# Tuning a minibinder against a Flavobacteriales sorting domain

The surface covered by the binder was a stretch of β-structure, with exposed strand edges, a hydrophobic patch and a sheet face bearing tyrosines and threonines. It belongs to the secretion system C-terminal sorting domain-containing protein from Flavobacteriales. All structures and binding effects described here were computed, not measured.

Target sequence: MAPNPANSNVTVNYILNNANSAYLQIIGYNGTTSNNYILDLNTTQTAINLSNYPLGYYTVALIVNGQIADTKTLIKQ

Starting binder, 91 residues: SNADDSSMTTDEVSLGASELLAMSPEELDRELRELERQVTSAKGARFFLLELRYARRRARKRGKRDLARVLRRRIRRARRELRRYEAAERQ

Predicted structure:
């Protein structure tokens, strides 16, 4: 198994259409992490600090105007 | 809604609907089973189910019938697992 250092940050790039509000919700598959990150509507990317996230699997949901607009599974190794 | 055109990507290891729907049905089933094994909480299960439903909606819009069938099977299992977690929370 090749060692890869765990990344302490992830850059999320997003495109927001007709947004009055937007945030990312990151939820651990194991239930130990649940964080919301409010997005500046005038930006196209944000960096999220993962240093305090345990290794594992996470759902990242893009929430725009209170609705899920996109999702990803993020794997912190 | 108009917000439906909103989307995101990441610069790290991630799997979204685009990546999943580029797989063969057999690869998709294998990948989803691996993700299922990593779900160990009610909250994780709720959000995993949301991810699966989103991916199935995308598969159906793209006419990817075989992938949509795989996703429907995984959704049914994910719903059963969620009910199991929710029952455990009520004790």
């Amino acid at each position: 198994m090749a060692p890869n250092p765990a990344n302490s940050n992830v850059t999320v790039n997003y495109i927001l259409n007709n947004a009055n509000s937007a945030y990312l919700q990151i939820i651990g598959y194991n239930g130990t992490t649940s964080n919301n990150y409010i997005l500046d509507l005038n930006t196209t990317q944000t960096a999220i600090n993962l240093s305090n996230y345990p290794l594992g699997y996470y759902t990242v949901a893009l929430i725009v105007n209170g609705q899920i607009a996109d999702t990803k599974t993020l794997i912190k190794q | 809604s108009n917000a439906d055109d909103s989307s995101m990507t990441t610069d790290e290891v991630s799997l979204g609907a685009s990546e999943l729907l580029a797989m063969s049905p057999e690869e998709l089933d294998r990948e989803l089973r691996e993700l299922e094994r990593q779900v160990t909480s009610a909250k994780g299960a709720r959000f995993f189910l949301l991810e699966l439903r989103y991916a199935r909606r995308r598969a159906r819009k793209r006419g990817k019938r075989d992938l949509a069938r795989v996703l429907r099977r995984r959704i049914r299992r994910a719903r059963r697992e969620l009910r199991r977690y929710e029952a455990a929370e009520r004790q």

The binder's extended N-terminal segment paired with the target's backbone around Thr11 to Ile15 and Thr73 to Ile75. Its second and third helices, with their connecting loop, covered the face around the target's Tyr29. Each candidate carried binder mutations and was compared with the reference, the best design up to that point.

## 1. L15K+E19R

The predicted interaction between the target and the L15K+E19R variant suffered badly. No reliable pose emerged. The binder's Leu15 had made a backbone hydrogen bond with target Thr73, and its Glu19 a salt bridge with target Lys72. Adding positive charge near that lysine plausibly replaced attraction with repulsion.

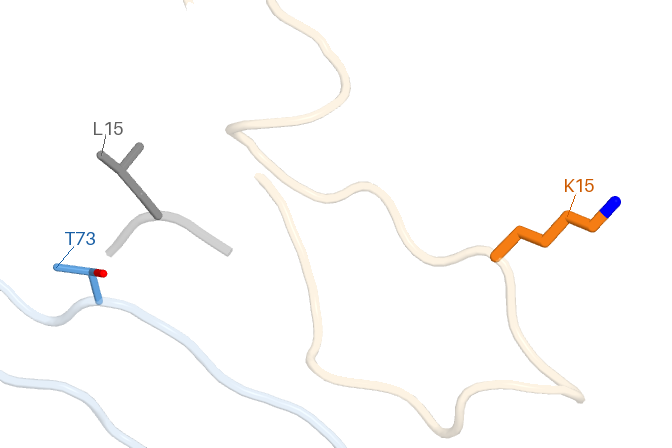
L15K overlaid on the earlier pose near Thr73, with the old side chain gray, the new one orange and target residues blue. Only one of the repeated predictions is pictured each time, with dashes for its possible hydrogen bonds; only those that persist from model to model count as bonds in the text.

## 2. A3H+E12Y

Where A3H+E12Y was made, predicted affinity climbed. In the binder's N-terminal segment, Glu12 had packed only against target Val10, whereas tyrosine also reached the target's Leu50, Leu74 and Lys76. An aromatic ring probably suited this largely hydrophobic patch better than a carboxylate. Position 3 lost its contact with target Val64, and its contribution was not isolated. This candidate became the reference.

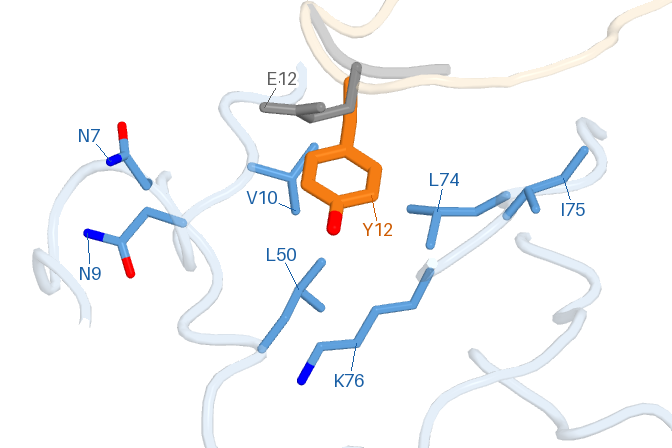
E12Y with target Val10, Leu50, Leu74 and Lys76.

## 3. S1N+L15I+Q38H

After S1N+L15I+Q38H, the binder showed a computed gain in affinity over the reference. Binder position 1 still had no stable contact, and Ile15 kept the backbone bond to target Thr73. In the second helix, His38 lay against the target's Tyr29 and Tyr57, as glutamine had. Isoleucine favors extended backbones and histidine can stack with tyrosines, but these unchanged contacts did not explain the gain. All three mutations were carried into the new reference.

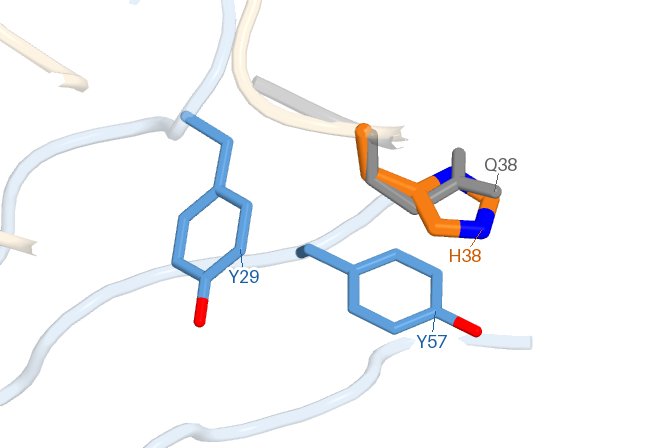
Q38H with target Tyr29 and Tyr57.

## 4. N1L+D5E+V39G

Once N1L+D5E+V39G was made, the modelled interaction was undermined. Binder Leu1 found no lasting partner, and Glu5 only grazed target Asn17, against which aspartate had packed. Gly39 nearly lost target Tyr29, and neighboring binder Thr40 lost its backbone bond to that residue. Glycine may have loosened the loop between the helices.

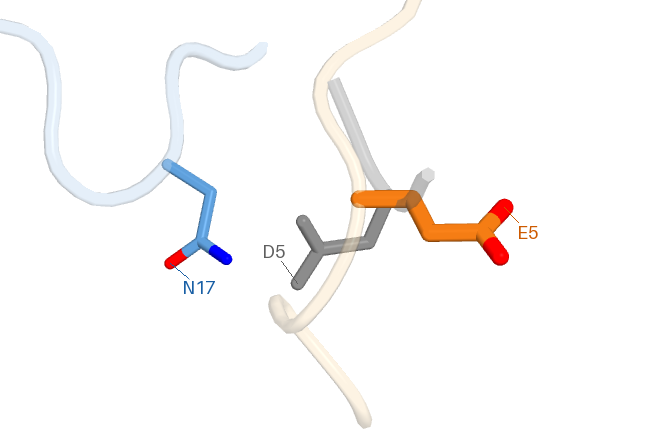
D5E with target Asn17.

## 5. S6D+I15A

The S6D+I15A mutant was predicted to bind far less avidly than the reference. Binder position 6 lost its hydrogen bond to the backbone of target Asn17, and position 15 its bond to target Thr73. The pose shifted, pulling binder Ser7 from target Ile15. Disturbing both paired segments together probably destabilized their alignment.

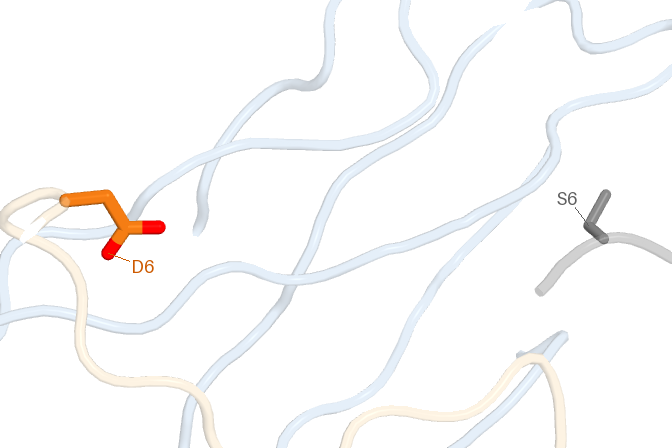
S6D, with the old binder overlaid on the new pose and no target residue near enough to draw.

## 6. N2S+G16N

The computed interaction with the N2S+G16N variant suffered greatly. Binder position 2 had no steady contact in either form. Loop residue Gly16 had only brushed the target's Thr71 and Lys72, and asparagine now packed against Lys72. Contacts with the target's Ile75, Tyr29 and Ser34 were lost elsewhere, suggesting that the loop needed glycine's small size or flexibility.

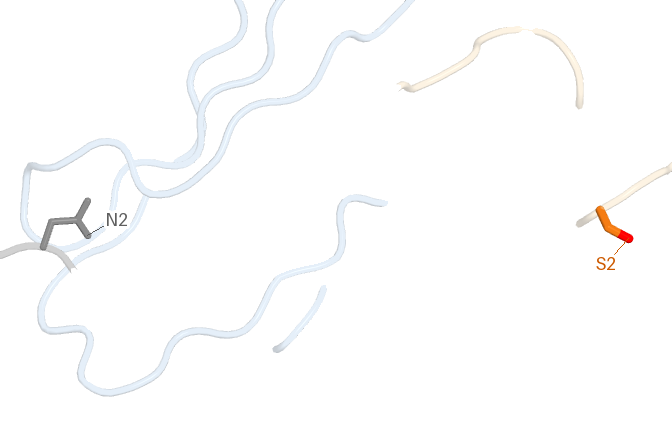
N2S, with the old binder overlaid on the new pose and no target residue within drawing range.

## 7. H3L+V13R+V39A

With H3L+V13R+V39A, predicted affinity slipped. Binder Leu3, replacing a barely engaged histidine, packed against the target's Leu24, Leu62 and Asp70. The pose shifted, however, and binder residues 6 to 8 lost contacts, so leucine may have competed with Met8 for its site. Binder Arg13 kept the backbone bond to target Ile75 but lost valine's packing, while Ala39 still touched target Tyr29.

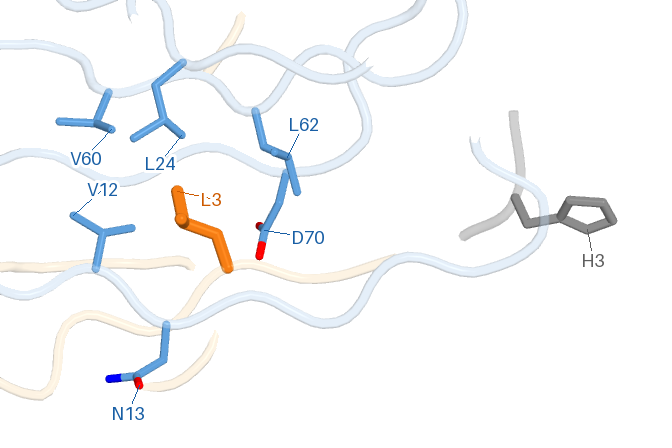
H3L with target Leu24, Leu62 and Asp70, the old binder overlaid on the new pose.

## 8. A17I+L35H

After A17I+L35H, predicted affinity was on a par with the reference. Binder Ile17, in the first helix, stayed peripheral. His35, in the second, kept leucine's packing on target Tyr57, reached target Thr73 and hydrogen-bonded to target Tyr29. The pose shifted and the binder's N-terminal strand lost contacts, perhaps offsetting these gains. The reference was retained.

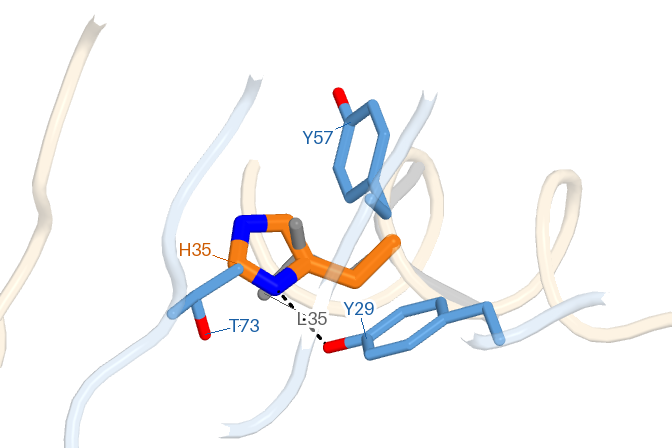
L35H with target Tyr29, Tyr57 and Thr73.

## 9. M8L+K43W

Once M8L+K43W was made, the predicted interaction weakened. The binder's Met8 had reached deep among target strand residues. The shorter, branched leucine kept the target's Val12, Val60 and Leu62 but lost Tyr14, Ala61 and Thr71. In the binder's third helix, Trp43 still packed on target Ile27 but lacked lysine's hydrogen bond to target Ser34. Either loss could have mattered.

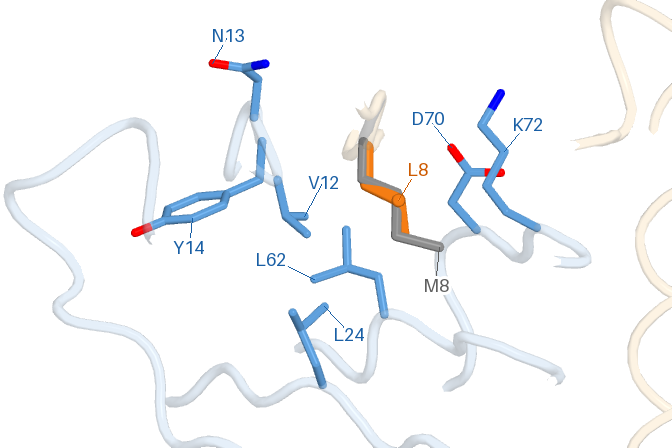
M8L with target Val12, Tyr14, Leu62, Asp70 and Lys72.

## 10. D5N+D11G+V39A

The D5N+D11G+V39A mutant was expected to bind much less avidly than the reference. Binder Asp11 had gripped target Thr11 through hydrogen bonds and packing, whereas glycine paired with target Gln77 instead. Binder Asn5 left target Asn17, although Ala39 kept target Tyr29. The lost grip was a plausible cause, but was not isolated.

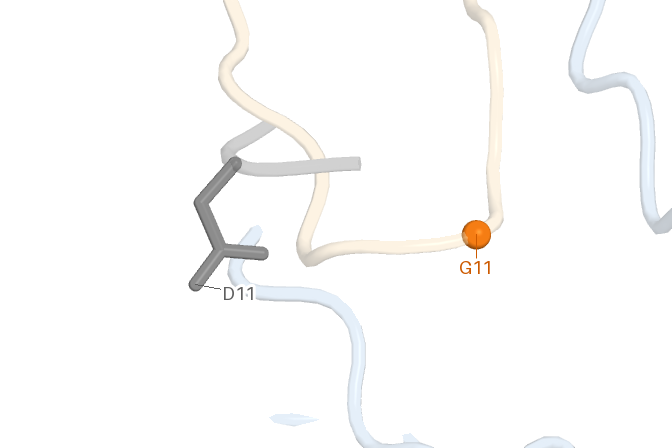
D11G, with the old binder overlaid on the new pose and no target residue close enough to show.

## 11. D11E+Y12R+K43I

The modelled interaction with the D11E+Y12R+K43I variant suffered. Binder Glu11 preserved aspartate's contacts with target Thr11. Arg12 hydrogen-bonded to the backbone of the target's Asn7 and Asn9 but surrendered the target's Leu50, Ile75 and Lys76. Binder Ile43 traded the bond to target Ser34 for wider packing. The new polar bonds may have been poor compensation for the ring's hydrophobic coverage.

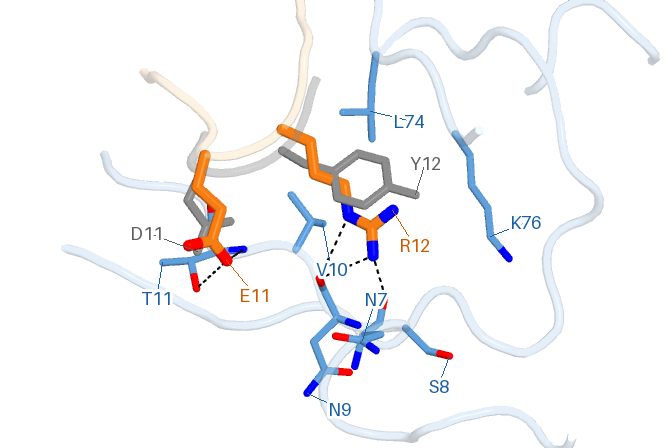
Y12R and D11E with target Asn7, Asn9, Val10, Thr11 and Leu74.

## 12. L50H+E51F

Where L50H+E51F was made, predicted affinity was roughly preserved. In the binder's third helix, His50 packed on target Ile68 as leucine had. Phe51 gave up glutamate's hydrogen bonds to the target's Thr59 and Thr73 and lay across the target's Thr71, Lys72 and Thr73. Aromatic packing apparently could substitute for polar bonding here. The reference stayed.

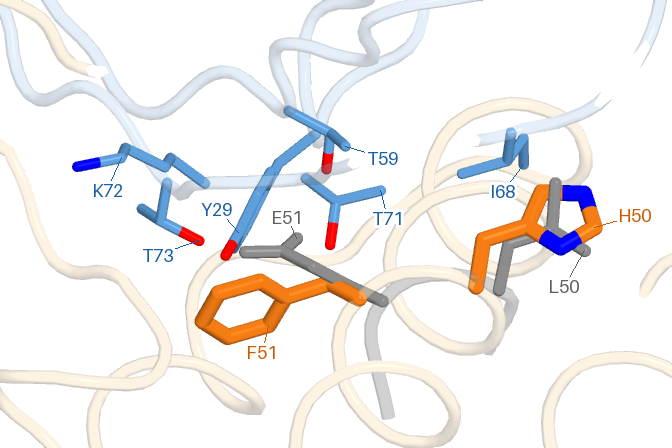
E51F and L50H with target Thr59, Ile68, Thr71, Lys72 and Thr73.

## 13. M8S+D11E+Y12F

After M8S+D11E+Y12F, the binder showed approximate parity with the reference in computed affinity. The pose shifted: binder Ser8 left methionine's site, the strand lost its pairing, and Glu11 moved to target Gln77. Binder Phe12 kept the target's Val10, Leu50, Leu74 and Lys76. The contacts did not explain why so much loss cost so little. These mutations were not kept.

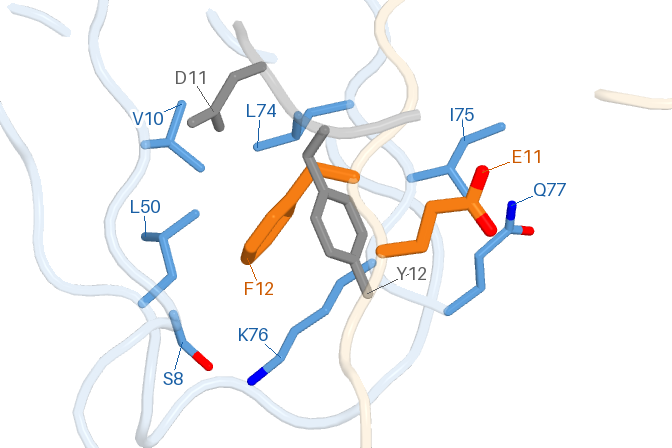
Y12F and D11E with target Val10, Leu50, Leu74 and Gln77, the old binder overlaid on the new pose.

## 14. D11G+F48M

Once D11G+F48M was made, the predicted interaction was severely undermined. Binder Gly11 retained only backbone pairing with target Thr11. Met48, in the third helix, still touched target Tyr29, but without a ring to offer. As in candidate 10, binder Glu51 lost target Thr59, hinting that glycine at 11 unsettled distant contacts.

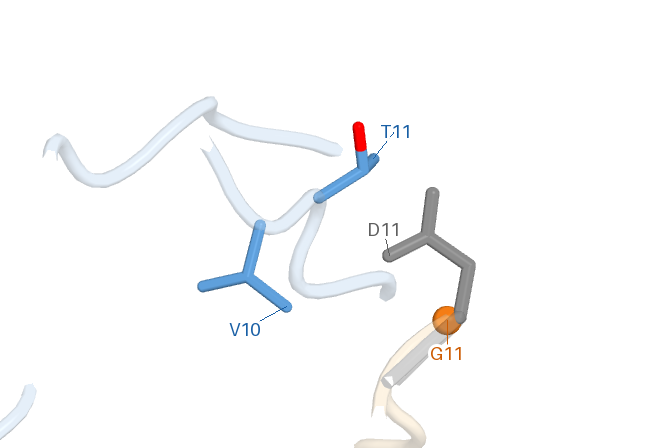
D11G with target Val10 and Thr11.

## 15. V39I+L50T

The V39I+L50T mutant was predicted to bind far more weakly than the reference. Binder Ile39 and Thr50 kept their respective target partners, Tyr29 and Ile68. However, binder Phe48 lost target Tyr29, and Lys43 lost target Ser34. Extra bulk in the loop, or threonine's poor fit to a helix, may have displaced them.

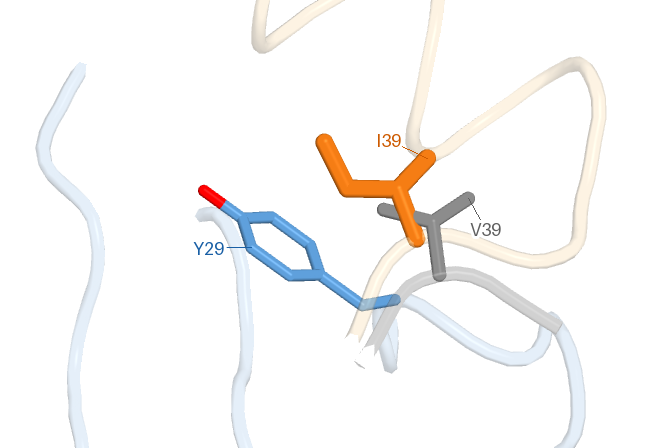
V39I with target Tyr29.

## 16. D4A+F48A

The computed interaction with the D4A+F48A variant suffered heavily. Binder position 4 had no stable contact before or after. At 48, alanine lost phenylalanine's packing on target Tyr29 and merely grazed target Thr59. The missing ring was the likelier cause, consistent with candidate 14.

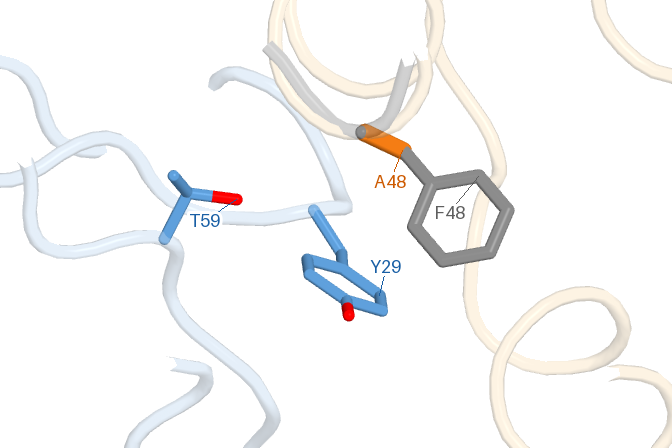
F48A with target Tyr29 and Thr59.

## 17. G16Q+R57E

Where G16Q+R57E was made, predicted affinity fell steeply. Binder Gln16 packed on target Lys72, as asparagine had in candidate 6, again suggesting that a side chain was unwelcome there. The charge reversal at binder position 57, in the third helix, removed only a faint contact with target Ile68, though it could also have affected the fold.

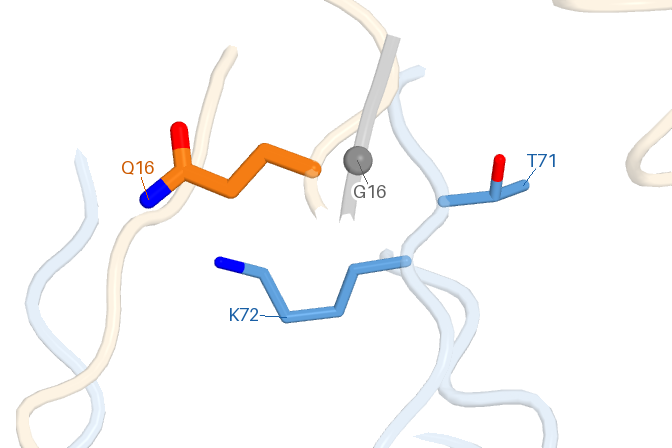
G16Q with target Thr71 and Lys72.

## 18. Y12F+A17K+E51H

After Y12F+A17K+E51H, the binder showed a large predicted loss in affinity relative to the reference. Binder Lys17 gained a salt bridge with target Asp70, and His51 hydrogen-bonded to the target's Thr71 and Thr73 while losing Thr59. Phe12 kept only the target's Val10 and Leu74, and binder His38 left target Tyr29. Because candidate 13 tolerated Phe12, the missing hydroxyl alone was an unconvincing explanation.

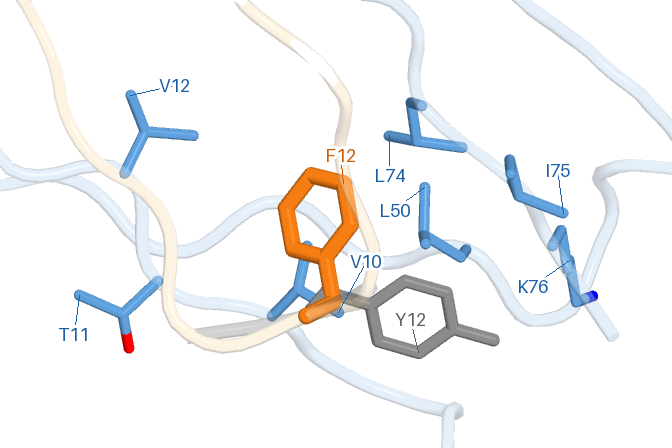
Y12F with target Val10, Leu50, Leu74 and Lys76.

## 19. I15A+L35K+V39A

Once I15A+L35K+V39A was made, the modelled interaction was greatly weakened. No dependable pose was found. These binder positions had contacted the target's Thr73, Tyr57 and Tyr29, respectively. Shrinking two hydrophobic side chains and replacing another with a charge may have eroded both the interface and the binder's own packing.

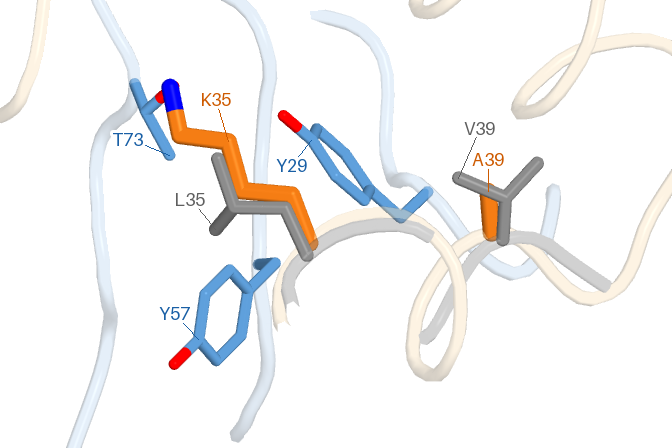
L35K and V39A with target Tyr29, Tyr57 and Thr73.

## What this target wants from a binder

The best design was candidate 3, carrying S1N+A3H+E12Y+L15I+Q38H. It had a confidently modelled interface and was predicted to bind far better than the start.

Final sequence: NNHDDSSMTTDYVSIGASELLAMSPEELDRELRELERHVTSAKGARFFLLELRYARRRARKRGKRDLARVLRRRIRRARRELRRYEAAERQ

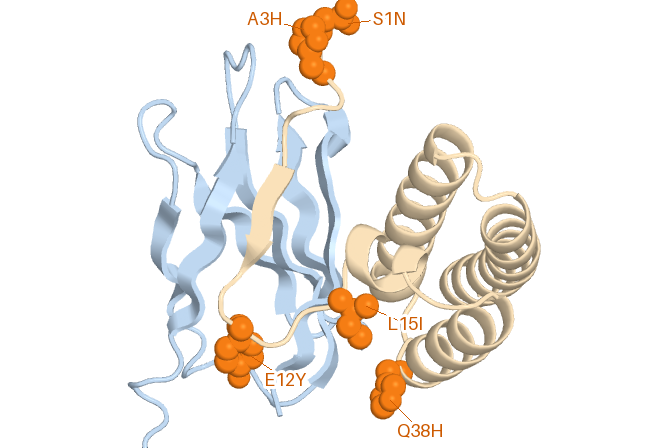
The final complex, with the target pale blue, the binder pale orange and side chains that differ from the start as orange spheres.

Since mutations came in groups, preferences at single positions remain inferences. Along the binder's extended segment, the predictions favored backbone pairing with the target's strand edges and an aromatic ring at 12, facing the target's Val10, Leu50 and Leu74. They also favored aspartate or possibly glutamate at 11, a bulky aliphatic residue at 15 and glycine at 16. Binder Met8 filled a hydrophobic site, although one rearranged candidate matched the reference without it.

On the sheet face, the predictions favored binder His38, Val39 and Phe48 around target Tyr29, with Lys43 reaching target Ser34. Histidine at 35, and histidine at 50 together with phenylalanine at 51, appeared tolerable.

The predictions argued against glycine at binder position 11, alanine at 15, side chains at 16, loss of the ring at 48, and positive charge at 15 and 19 together, near target Lys72. A new contact was no guarantee of better predicted binding, especially when established ones were lost elsewhere.